Shaping a nanobody against CutA

An arginine stands out from a helix of the target, the divalent-cation tolerance protein CutA from the FCB group. Its long side chain offers both a positive charge for pairing and a carbon stem for packing. The binder facing it is a nanobody of 115 residues. Nothing here was measured at the bench: every structure and every effect on binding comes from a computer prediction.

Target sequence: MSETGVHLVYSTTASEEEAAGIARVVVEERLAACANIIPTIRSIYRWQNKVEDDHEALLFLKTQSDCVPALISRIQTLHTYELPDIIALPLERGYQPYLDWVIDNTGSP

Starting nanobody: QVQLVESGGGLVQAGGSLRLSCAASGFTSPILEMAWYRQAPGKEREWVAAIDLVLDITKYADSVKGRFTISRDNAKNTVYLQMNSLKPEDTAVYYCYVVTTREYWGQGTQVTVSA

The predicted pose of the binder on its target:
Amino acid sequence: MSETGVHLVYSTTASEEEAAGIARVVVEERLAACANIIPTIRSIYRWQNKVEDDHEALLFLKTQSDCVPALISRIQTLHTYELPDIIALPLERGYQPYLDWVIDNTGSP
Amino acid sequence: QVQLVESGGGLVQAGGSLRLSCAASGFTSPILEMAWYRQAPGKEREWVAAIDLVLDITKYADSVKGRFTISRDNAKNTVYLQMNSLKPEDTAVYYCYVVTTREYWGQGTQVTVSA
């Protein structure tokens, strides 16, 4: 359903090392073309009737739309959280040669 | 052509056991993960258990930890779900799920746990 056929997939992890571990696996498996990691973010959220204020890492992945369900499942399996945030955003527009590169480097060769 | 063949469902009394099987065939891309999902009447489908075929990592939903075991046959693309200490709330259609660079779903097998 994405206009570009490319999605951004977002997840946060307990540490940069976890984000990098997931990223290496899913890029090697051609479930994502590339990953970008923000090593430290501040997360404020409600959990078990308490507002938490913690540090996490942020993981962005770029992939073709057809791979999104598989990528979500793969991240869920690799993730250490009981309820991981794994969110896919369809991209409306982008620099077409880059989007083509994402598509070429995901899915079956 | 890709096929997922599920078996092992049925009717069992609470406290009993069942073993589900899912045989995958016809895949031309490597299978990275196999999993089980379930859907109870009037509820959304929920994840139950998964096995990573590359790293041999298993994971379970909290509701089934200690009661269910996912395993695989190394010589076949077949995954099993051993379900012990079954409860009426485990009643659902159980779906086999396979991940390559795409996802694939089985047709489902009914599990019914009577009180």

Residues are numbered sequentially along each chain, without an antibody numbering scheme. The arginine is the target's R74, and it begins in a salt bridge with the binder's D52. Mutations are always in the binder, and each variant is compared with the parent sequence, the best design up to that point.

What does V54->T/Y97->H do? V54 in CDR2 only grazes the target's E29 and R74, while Y97 in CDR3 rests on the target's S73. Computed binding goes up, and this variant becomes the parent sequence. T54 hydrogen bonds to R74, H97 hardly reaches S73, and the binder's E33 gains a salt bridge with R74, although the binder's L32 stops packing there. Better polar pairing around the arginine is a plausible reason, but the credit cannot be divided between the mutations.

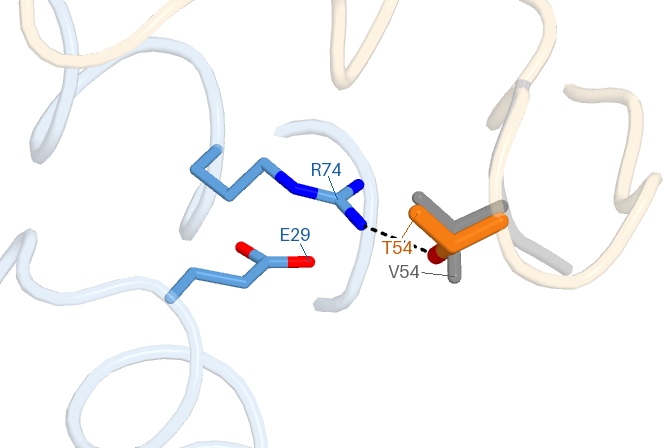
V54->T beside the target's E29 and R74, with the old side chain gray, the new one orange and target residues blue. In every panel, a dashed line is a polar contact in that particular model; the description keeps to bonds found in a majority of the models.

How does L32->F fare in CDR1, where the leucine lies against the target's E29 and L31? The variant is expected to be a stronger binder, so F32 is carried forward. The ring keeps only the E29 contact, but the binder's W47 now reaches the target's T77, and its E103 packs on A70 and hydrogen bonds to S73. Other contacts fade, including the bond from the binder's E33 to S73. The larger side chain may reseat the nanobody slightly, since its own contacts do not explain the gain.

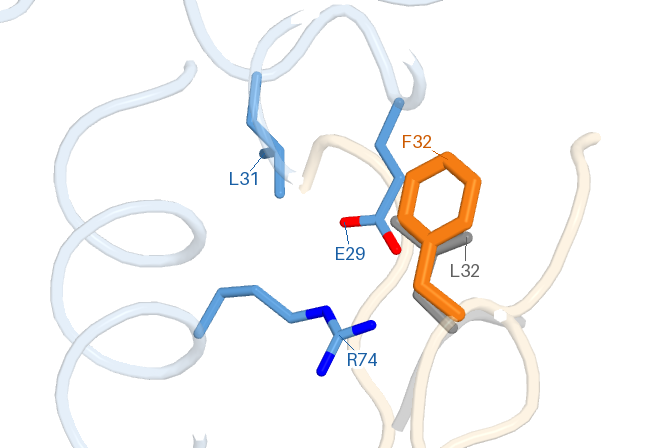
L32->F with the target's E29, L31 and R74.

What follows from T101->R/E103->D in CDR3? T101 sits against the target's R30 and G107, and E103 lies on its P69 and A70 while bonding to S73. Computed binding goes down sharply, and the model cannot place the nanobody reliably. An arginine at 101 might repel the target's R30, and the shorter aspartate might fall short of S73. Either could be responsible.

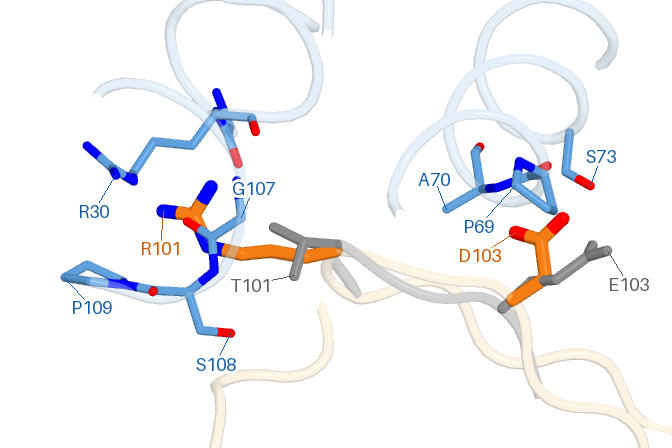
T101->R/E103->D laid onto the parent's pose, near the target's R30, P69, A70, S73 and G107.

What about T54->I, given that the threonine hydrogen bonds to the target's E29 in the current parent? This mutation is expected to reduce affinity, and T54 stays. Isoleucine only brushes E29 and R74, much as valine did, and contacts gained by the binder's A50 and K59 do not compensate. Between these charged target residues, a hydroxyl probably serves better than a hydrocarbon.

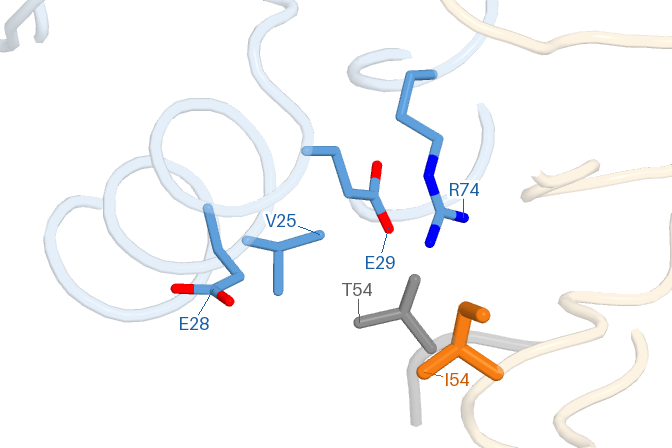
T54->I among the target's V25, E28, E29 and R74.

Where does D52->N/E103->G lead? D52 in CDR2 forms a salt bridge with the target's R74, and E103 touches its P69, A70 and S73. The variant is expected to be a much weaker binder, and no dependable arrangement of the complex emerges. Asparagine keeps the shape of aspartate without its charge, and glycine has no side chain to offer. Both losses could matter, and this pair cannot separate them.

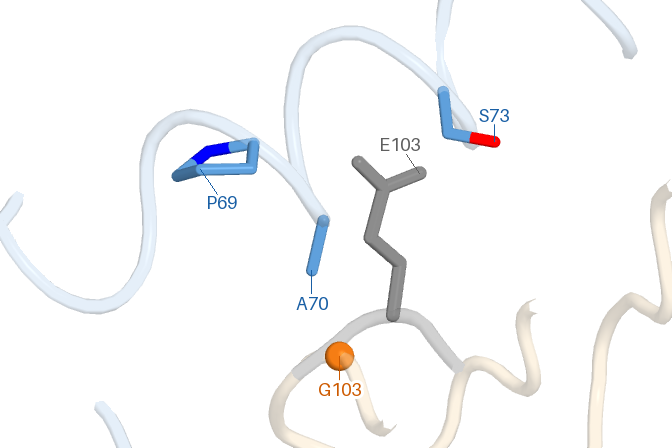
E103->G with the target's P69, A70 and S73.

What is the effect of S29->N in CDR1, where the serine makes only glancing contact with the target's S108 in this parent? Computed binding is essentially unchanged, and the parent sequence is retained. Asparagine forms a hydrogen bond to S108. That residue lies in a loop at the end of the target chain, where a new bond may do little more than replace one to water.

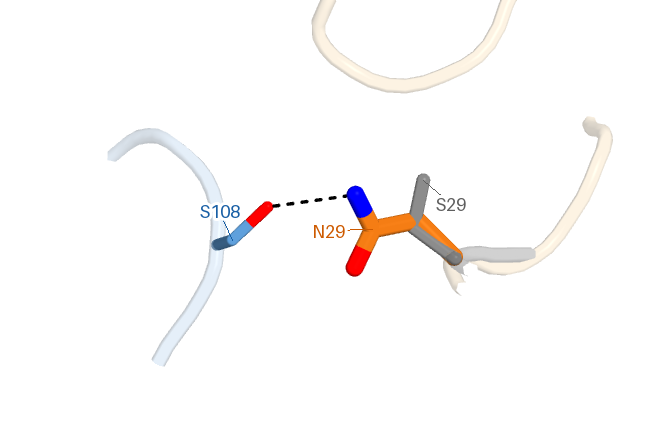
S29->N next to the target's S108.

How does the interface respond to F32->I/E33->I? F32 packs on the target's E29, while E33 forms a salt bridge with R74 and both touches and hydrogen bonds to T77. The pair is expected to reduce affinity greatly. I32 contacts E29, L31 and R74, and I33 lies against R74 and T77, but the polar bonds at 33 are gone. The binder's W47 and E103 also lose some packing. Leaving R74 without that acidic partner is a likely cost, though position 32 may contribute.

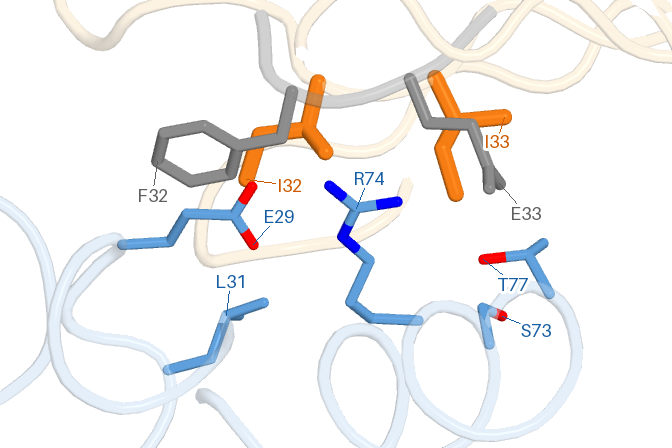
F32->I/E33->I with the target's E29, L31, S73, R74 and T77.

What comes of F32->K/H97->Y, when F32 rests on the target's E29 and H97 scarcely meets its S73? Computed binding goes down steeply, leaving the nanobody's position uncertain. Tyrosine at 97 was compatible with the starting complex, so suspicion falls more on the lysine. Although it could pair with E29, it would also bring positive charge near the target's R30 and R74.

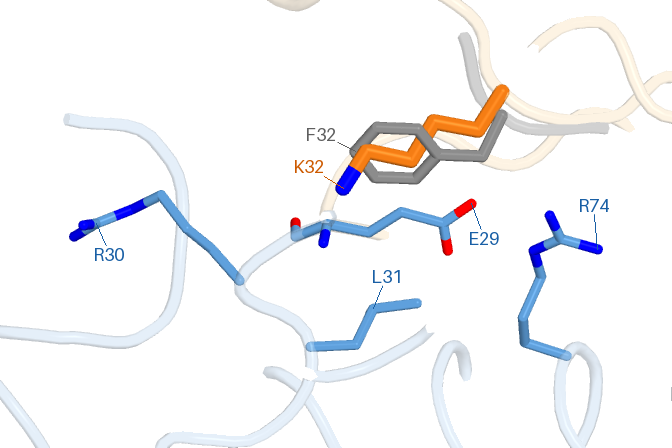
F32->K laid onto the parent's pose, beside the target's E29, R30, L31 and R74.

What happens with A50->V/L55->N in CDR2? A50 has no consistent contact with the target, and L55 leans on the target's V25. The variant is expected to be a stronger binder and becomes the new parent sequence. V50 packs on the target's T77, while N55 has no steady partner. The binder's F32 and E33 now pack on R74, and E33 regains its bond to S73. In exchange, the binder's W47 leaves T77, T54 releases E29, and E103 slips off A70. Valine may fill a small gap beside the helix, but the asparagine could share the credit.

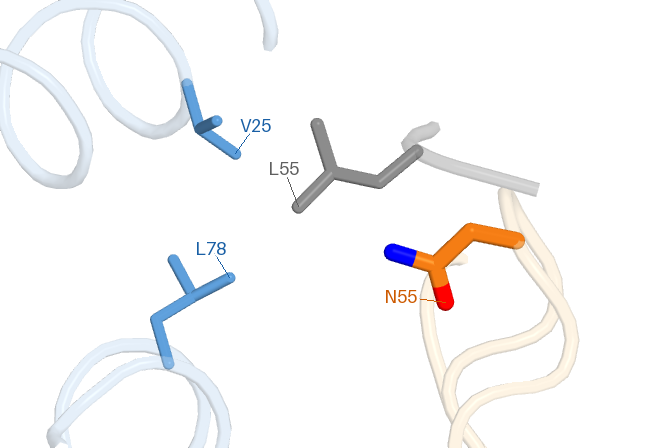
L55->N with the target's V25 and L78.

How does V50->Y compare, with the valine sitting against the target's T77? Computed binding goes down by a wide margin, and the prediction settles on no trustworthy complex. A space that accepts alanine or valine is probably too tight for an aromatic ring, which would push the nanobody away from the helix.

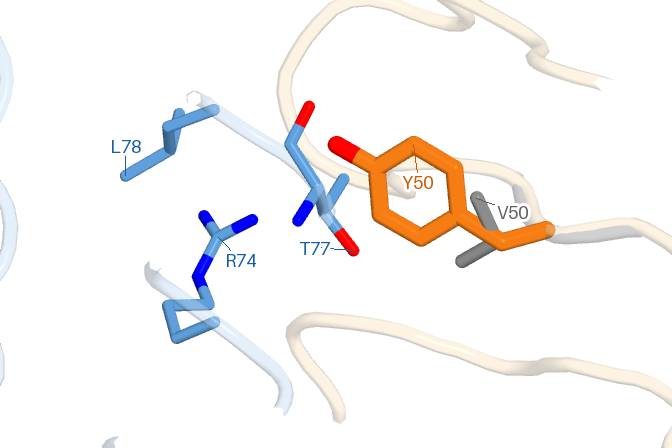
V50->Y laid onto the parent's pose, facing the target's R74, T77 and L78.

What does F32->Y/T101->D bring? F32 now packs on the target's E29, L31 and R74, and T101 on its R30 and G107. These mutations are expected to reduce affinity and are not kept. Y32 hydrogen bonds to the backbone of E29 but gives up L31. D101 bonds to the side chain and backbone of the target's S108 but gives up R30. The new bonds may not repay the lost packing and the cost of stripping water from polar groups.

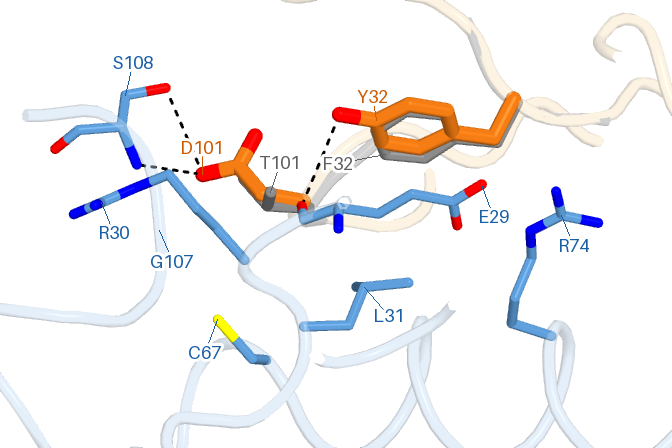
F32->Y/T101->D with the target's E29, R30, L31, R74, G107 and S108.

What is the result of F32->D/E33->Y? F32 covers the target's E29, L31 and R74, and E33 pairs with R74 while bonding to S73 and T77. A far weaker binder is expected, with no reliable placement on the target. Aspartate would set a negative charge beside the target's E29, and tyrosine would remove one from R74, so either mutation could do harm.

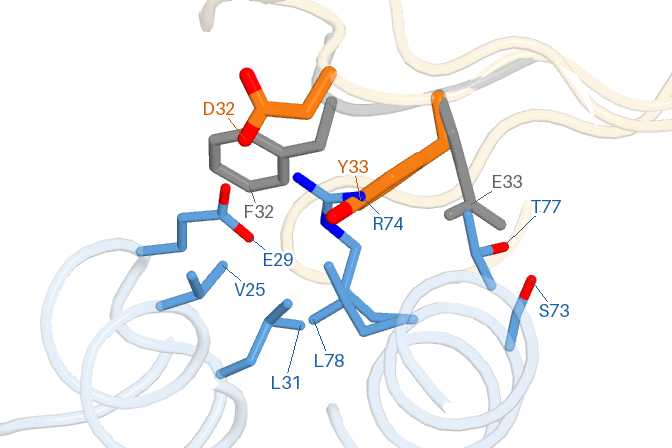
F32->D/E33->Y laid onto the parent's pose, near the target's E29, L31, S73, R74 and T77.

And F32->L/E33->T, which replaces the same ring on the target's E29, L31 and R74 and the same glutamate bonded to S73, R74 and T77? Computed binding goes down heavily. L32 packs on E29 and L31, and T33 merely touches R74. Returning to leucine probably costs something, but much of the drop may come from threonine, which is uncharged and too short to reproduce the glutamate's bonds.

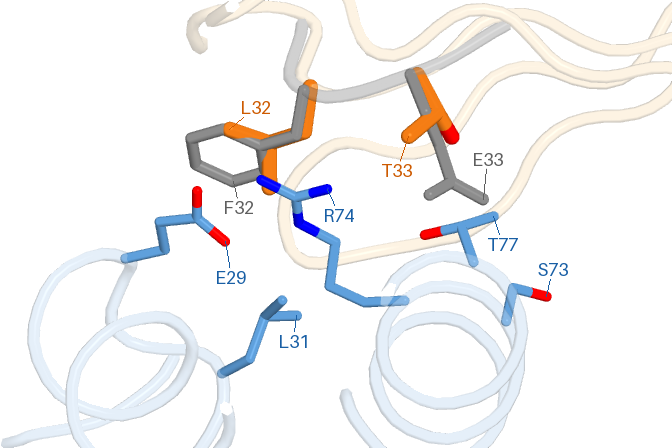
F32->L/E33->T with the target's E29, L31, S73, R74 and T77.

What does D52->Y do by itself to a position that forms a salt bridge with the target's R74? It is expected to reduce affinity severely, and the model finds no convincing way to dock the variant. Tyrosine removes the charge and adds bulk. Together with the earlier variant containing N52, this suggests that a compact acid suits the position.

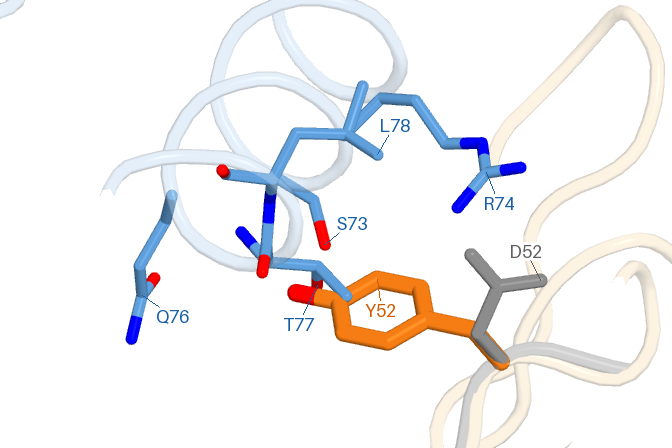
D52->Y laid onto the parent's pose, beside the target's S73, R74, Q76, T77 and L78.

How does R102->G/E103->L play out in CDR3? In this parent, R102 hydrogen bonds to the target's Q64 and lies against D66 in a salt bridge, while E103 rests on P69. The variant is expected to bind far more weakly, and its placement is unresolved. Glycine removes the charge pairing and may loosen the loop, while leucine puts a greasy group where an acid was.

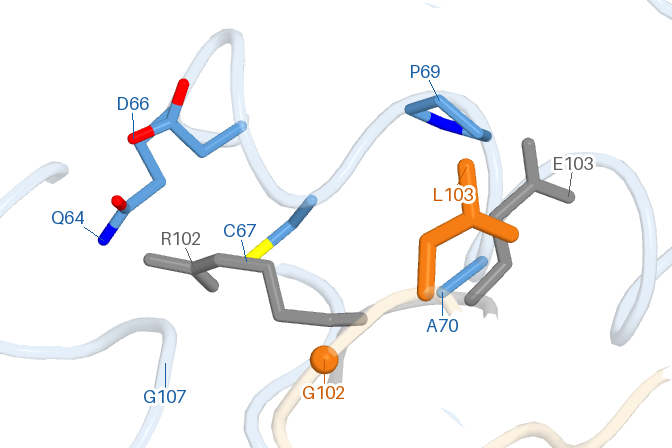
R102->G/E103->L laid onto the parent's pose, near the target's Q64, D66, P69 and A70.

What about E33->Y alone, with F32 left in place? The glutamate links the target's S73, R74 and T77. Computed binding goes down drastically, again without a credible complex. This mutation is therefore enough to account for the earlier F32->D/E33->Y result. Isoleucine, threonine and tyrosine all lack the carboxylate, which points to charge and hydrogen bonding as the likely needs at 33.

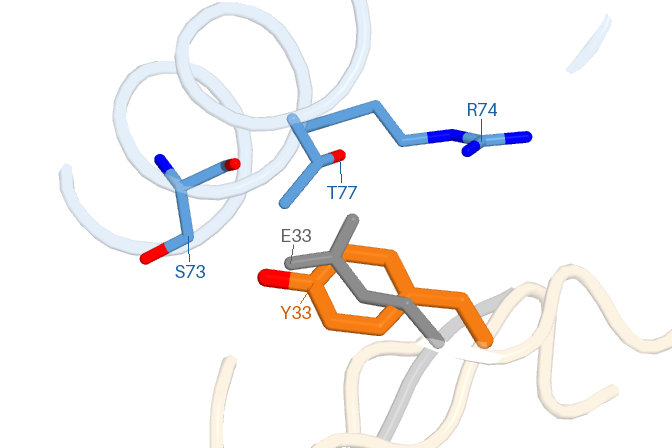
E33->Y with the target's S73, R74 and T77.

What changes with S29->L, now that the serine hydrogen bonds to the target's S108? The mutation is expected to reduce affinity substantially. Leucine packs on S108 but cannot bond to it through its side chain. Farther off, the binder's E33 stops packing on R74 and its K59 loses a bond to the backbone of the target's Q76. Since asparagine was tolerated, the position seems to prefer a small polar residue, although the local contacts hardly explain so large a drop.

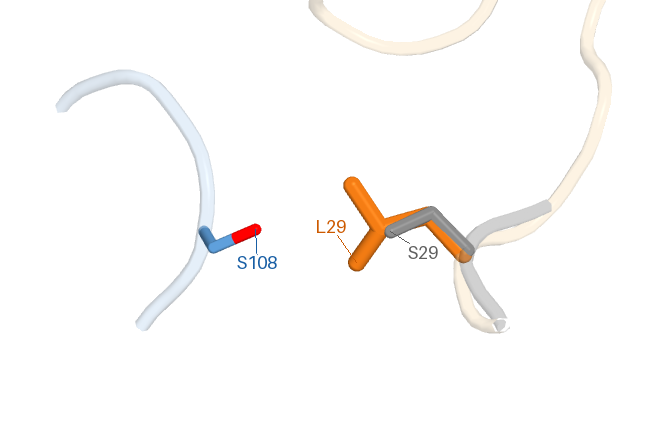
S29->L next to the target's S108.

How does R102->G behave on its own, given the arginine's ties to the target's Q64 and D66? The variant is expected to be a weaker binder. G102 just skims the target's A70, and the binder's K59 no longer packs on T77. Losing the salt bridge and hydrogen bond is the likely cause. The decline is smaller than with R102->G/E103->L, which suggests that the leucine carried a cost of its own.

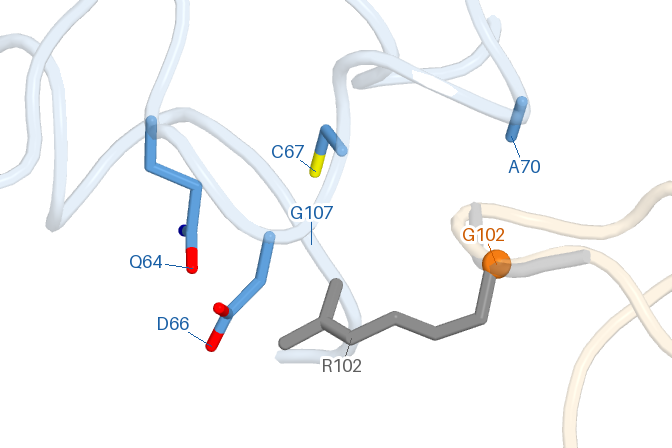
R102->G with the target's Q64, D66, C67, A70 and G107.

What does V99->W do in CDR3, where the valine sits on the target's A70? Computed binding goes down markedly, and the nanobody has no well-defined place on the target. Valine against alanine implies a close approach to the helix, probably leaving too little room for tryptophan's double ring.

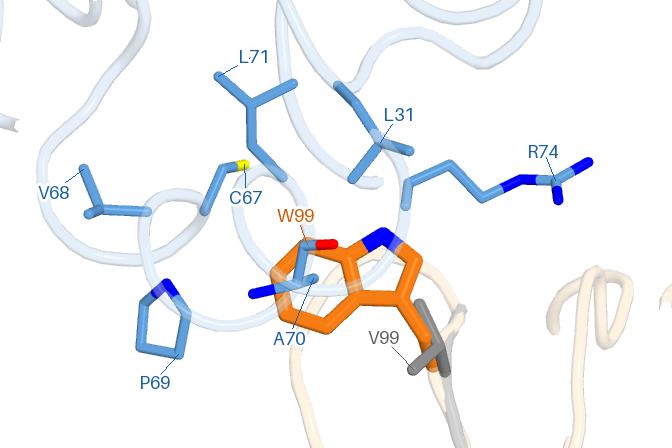
V99->W laid onto the parent's pose, among the target's L31, P69, A70, L71 and R74.

The best design overall is the parent sequence carrying L32->F/A50->V/V54->T/L55->N/Y97->H. It is expected to be a much stronger binder than the starting nanobody, and its interface is modelled with confidence.

Final sequence: QVQLVESGGGLVQAGGSLRLSCAASGFTSPIFEMAWYRQAPGKEREWVAVIDLTNDITKYADSVKGRFTISRDNAKNTVYLQMNSLKPEDTAVYYCHVVTTREYWGQGTQVTVSA

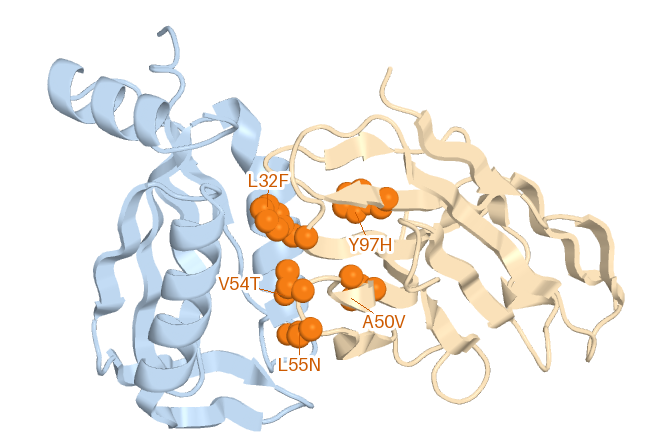
The whole final complex, with the target pale blue, the binder pale orange and the side chains that differ from the start as orange spheres.

For this target, the predictions favor acidic partners for R74: a glutamate at binder position 33, which also bonds to S73 and T77, and an aspartate at 52. They favor phenylalanine at 32 over the target's E29, L31 and R74, and compact hydrophobic residues at 50 and 99, against T77 and A70. Toward the edges, they favor arginine at 102 for the target's D66 and Q64, serine or asparagine at 29 for S108, and threonine over isoleucine at 54. The binder's K59, bonded to the backbone of the target's Q76, T77 and H79, was never varied, and its T101 and E103 were changed only in pairs, so the case for keeping them is less direct.

The predictions disfavor large aromatics at 33, 50, 52 and 99, leucine at 29, and removal of the charges facing the target's R74 and D66. Less certainly, they also argue against a charged residue at 32. In these models, close packing and matched charges appear to matter more than adding hydrogen bonds at the rim.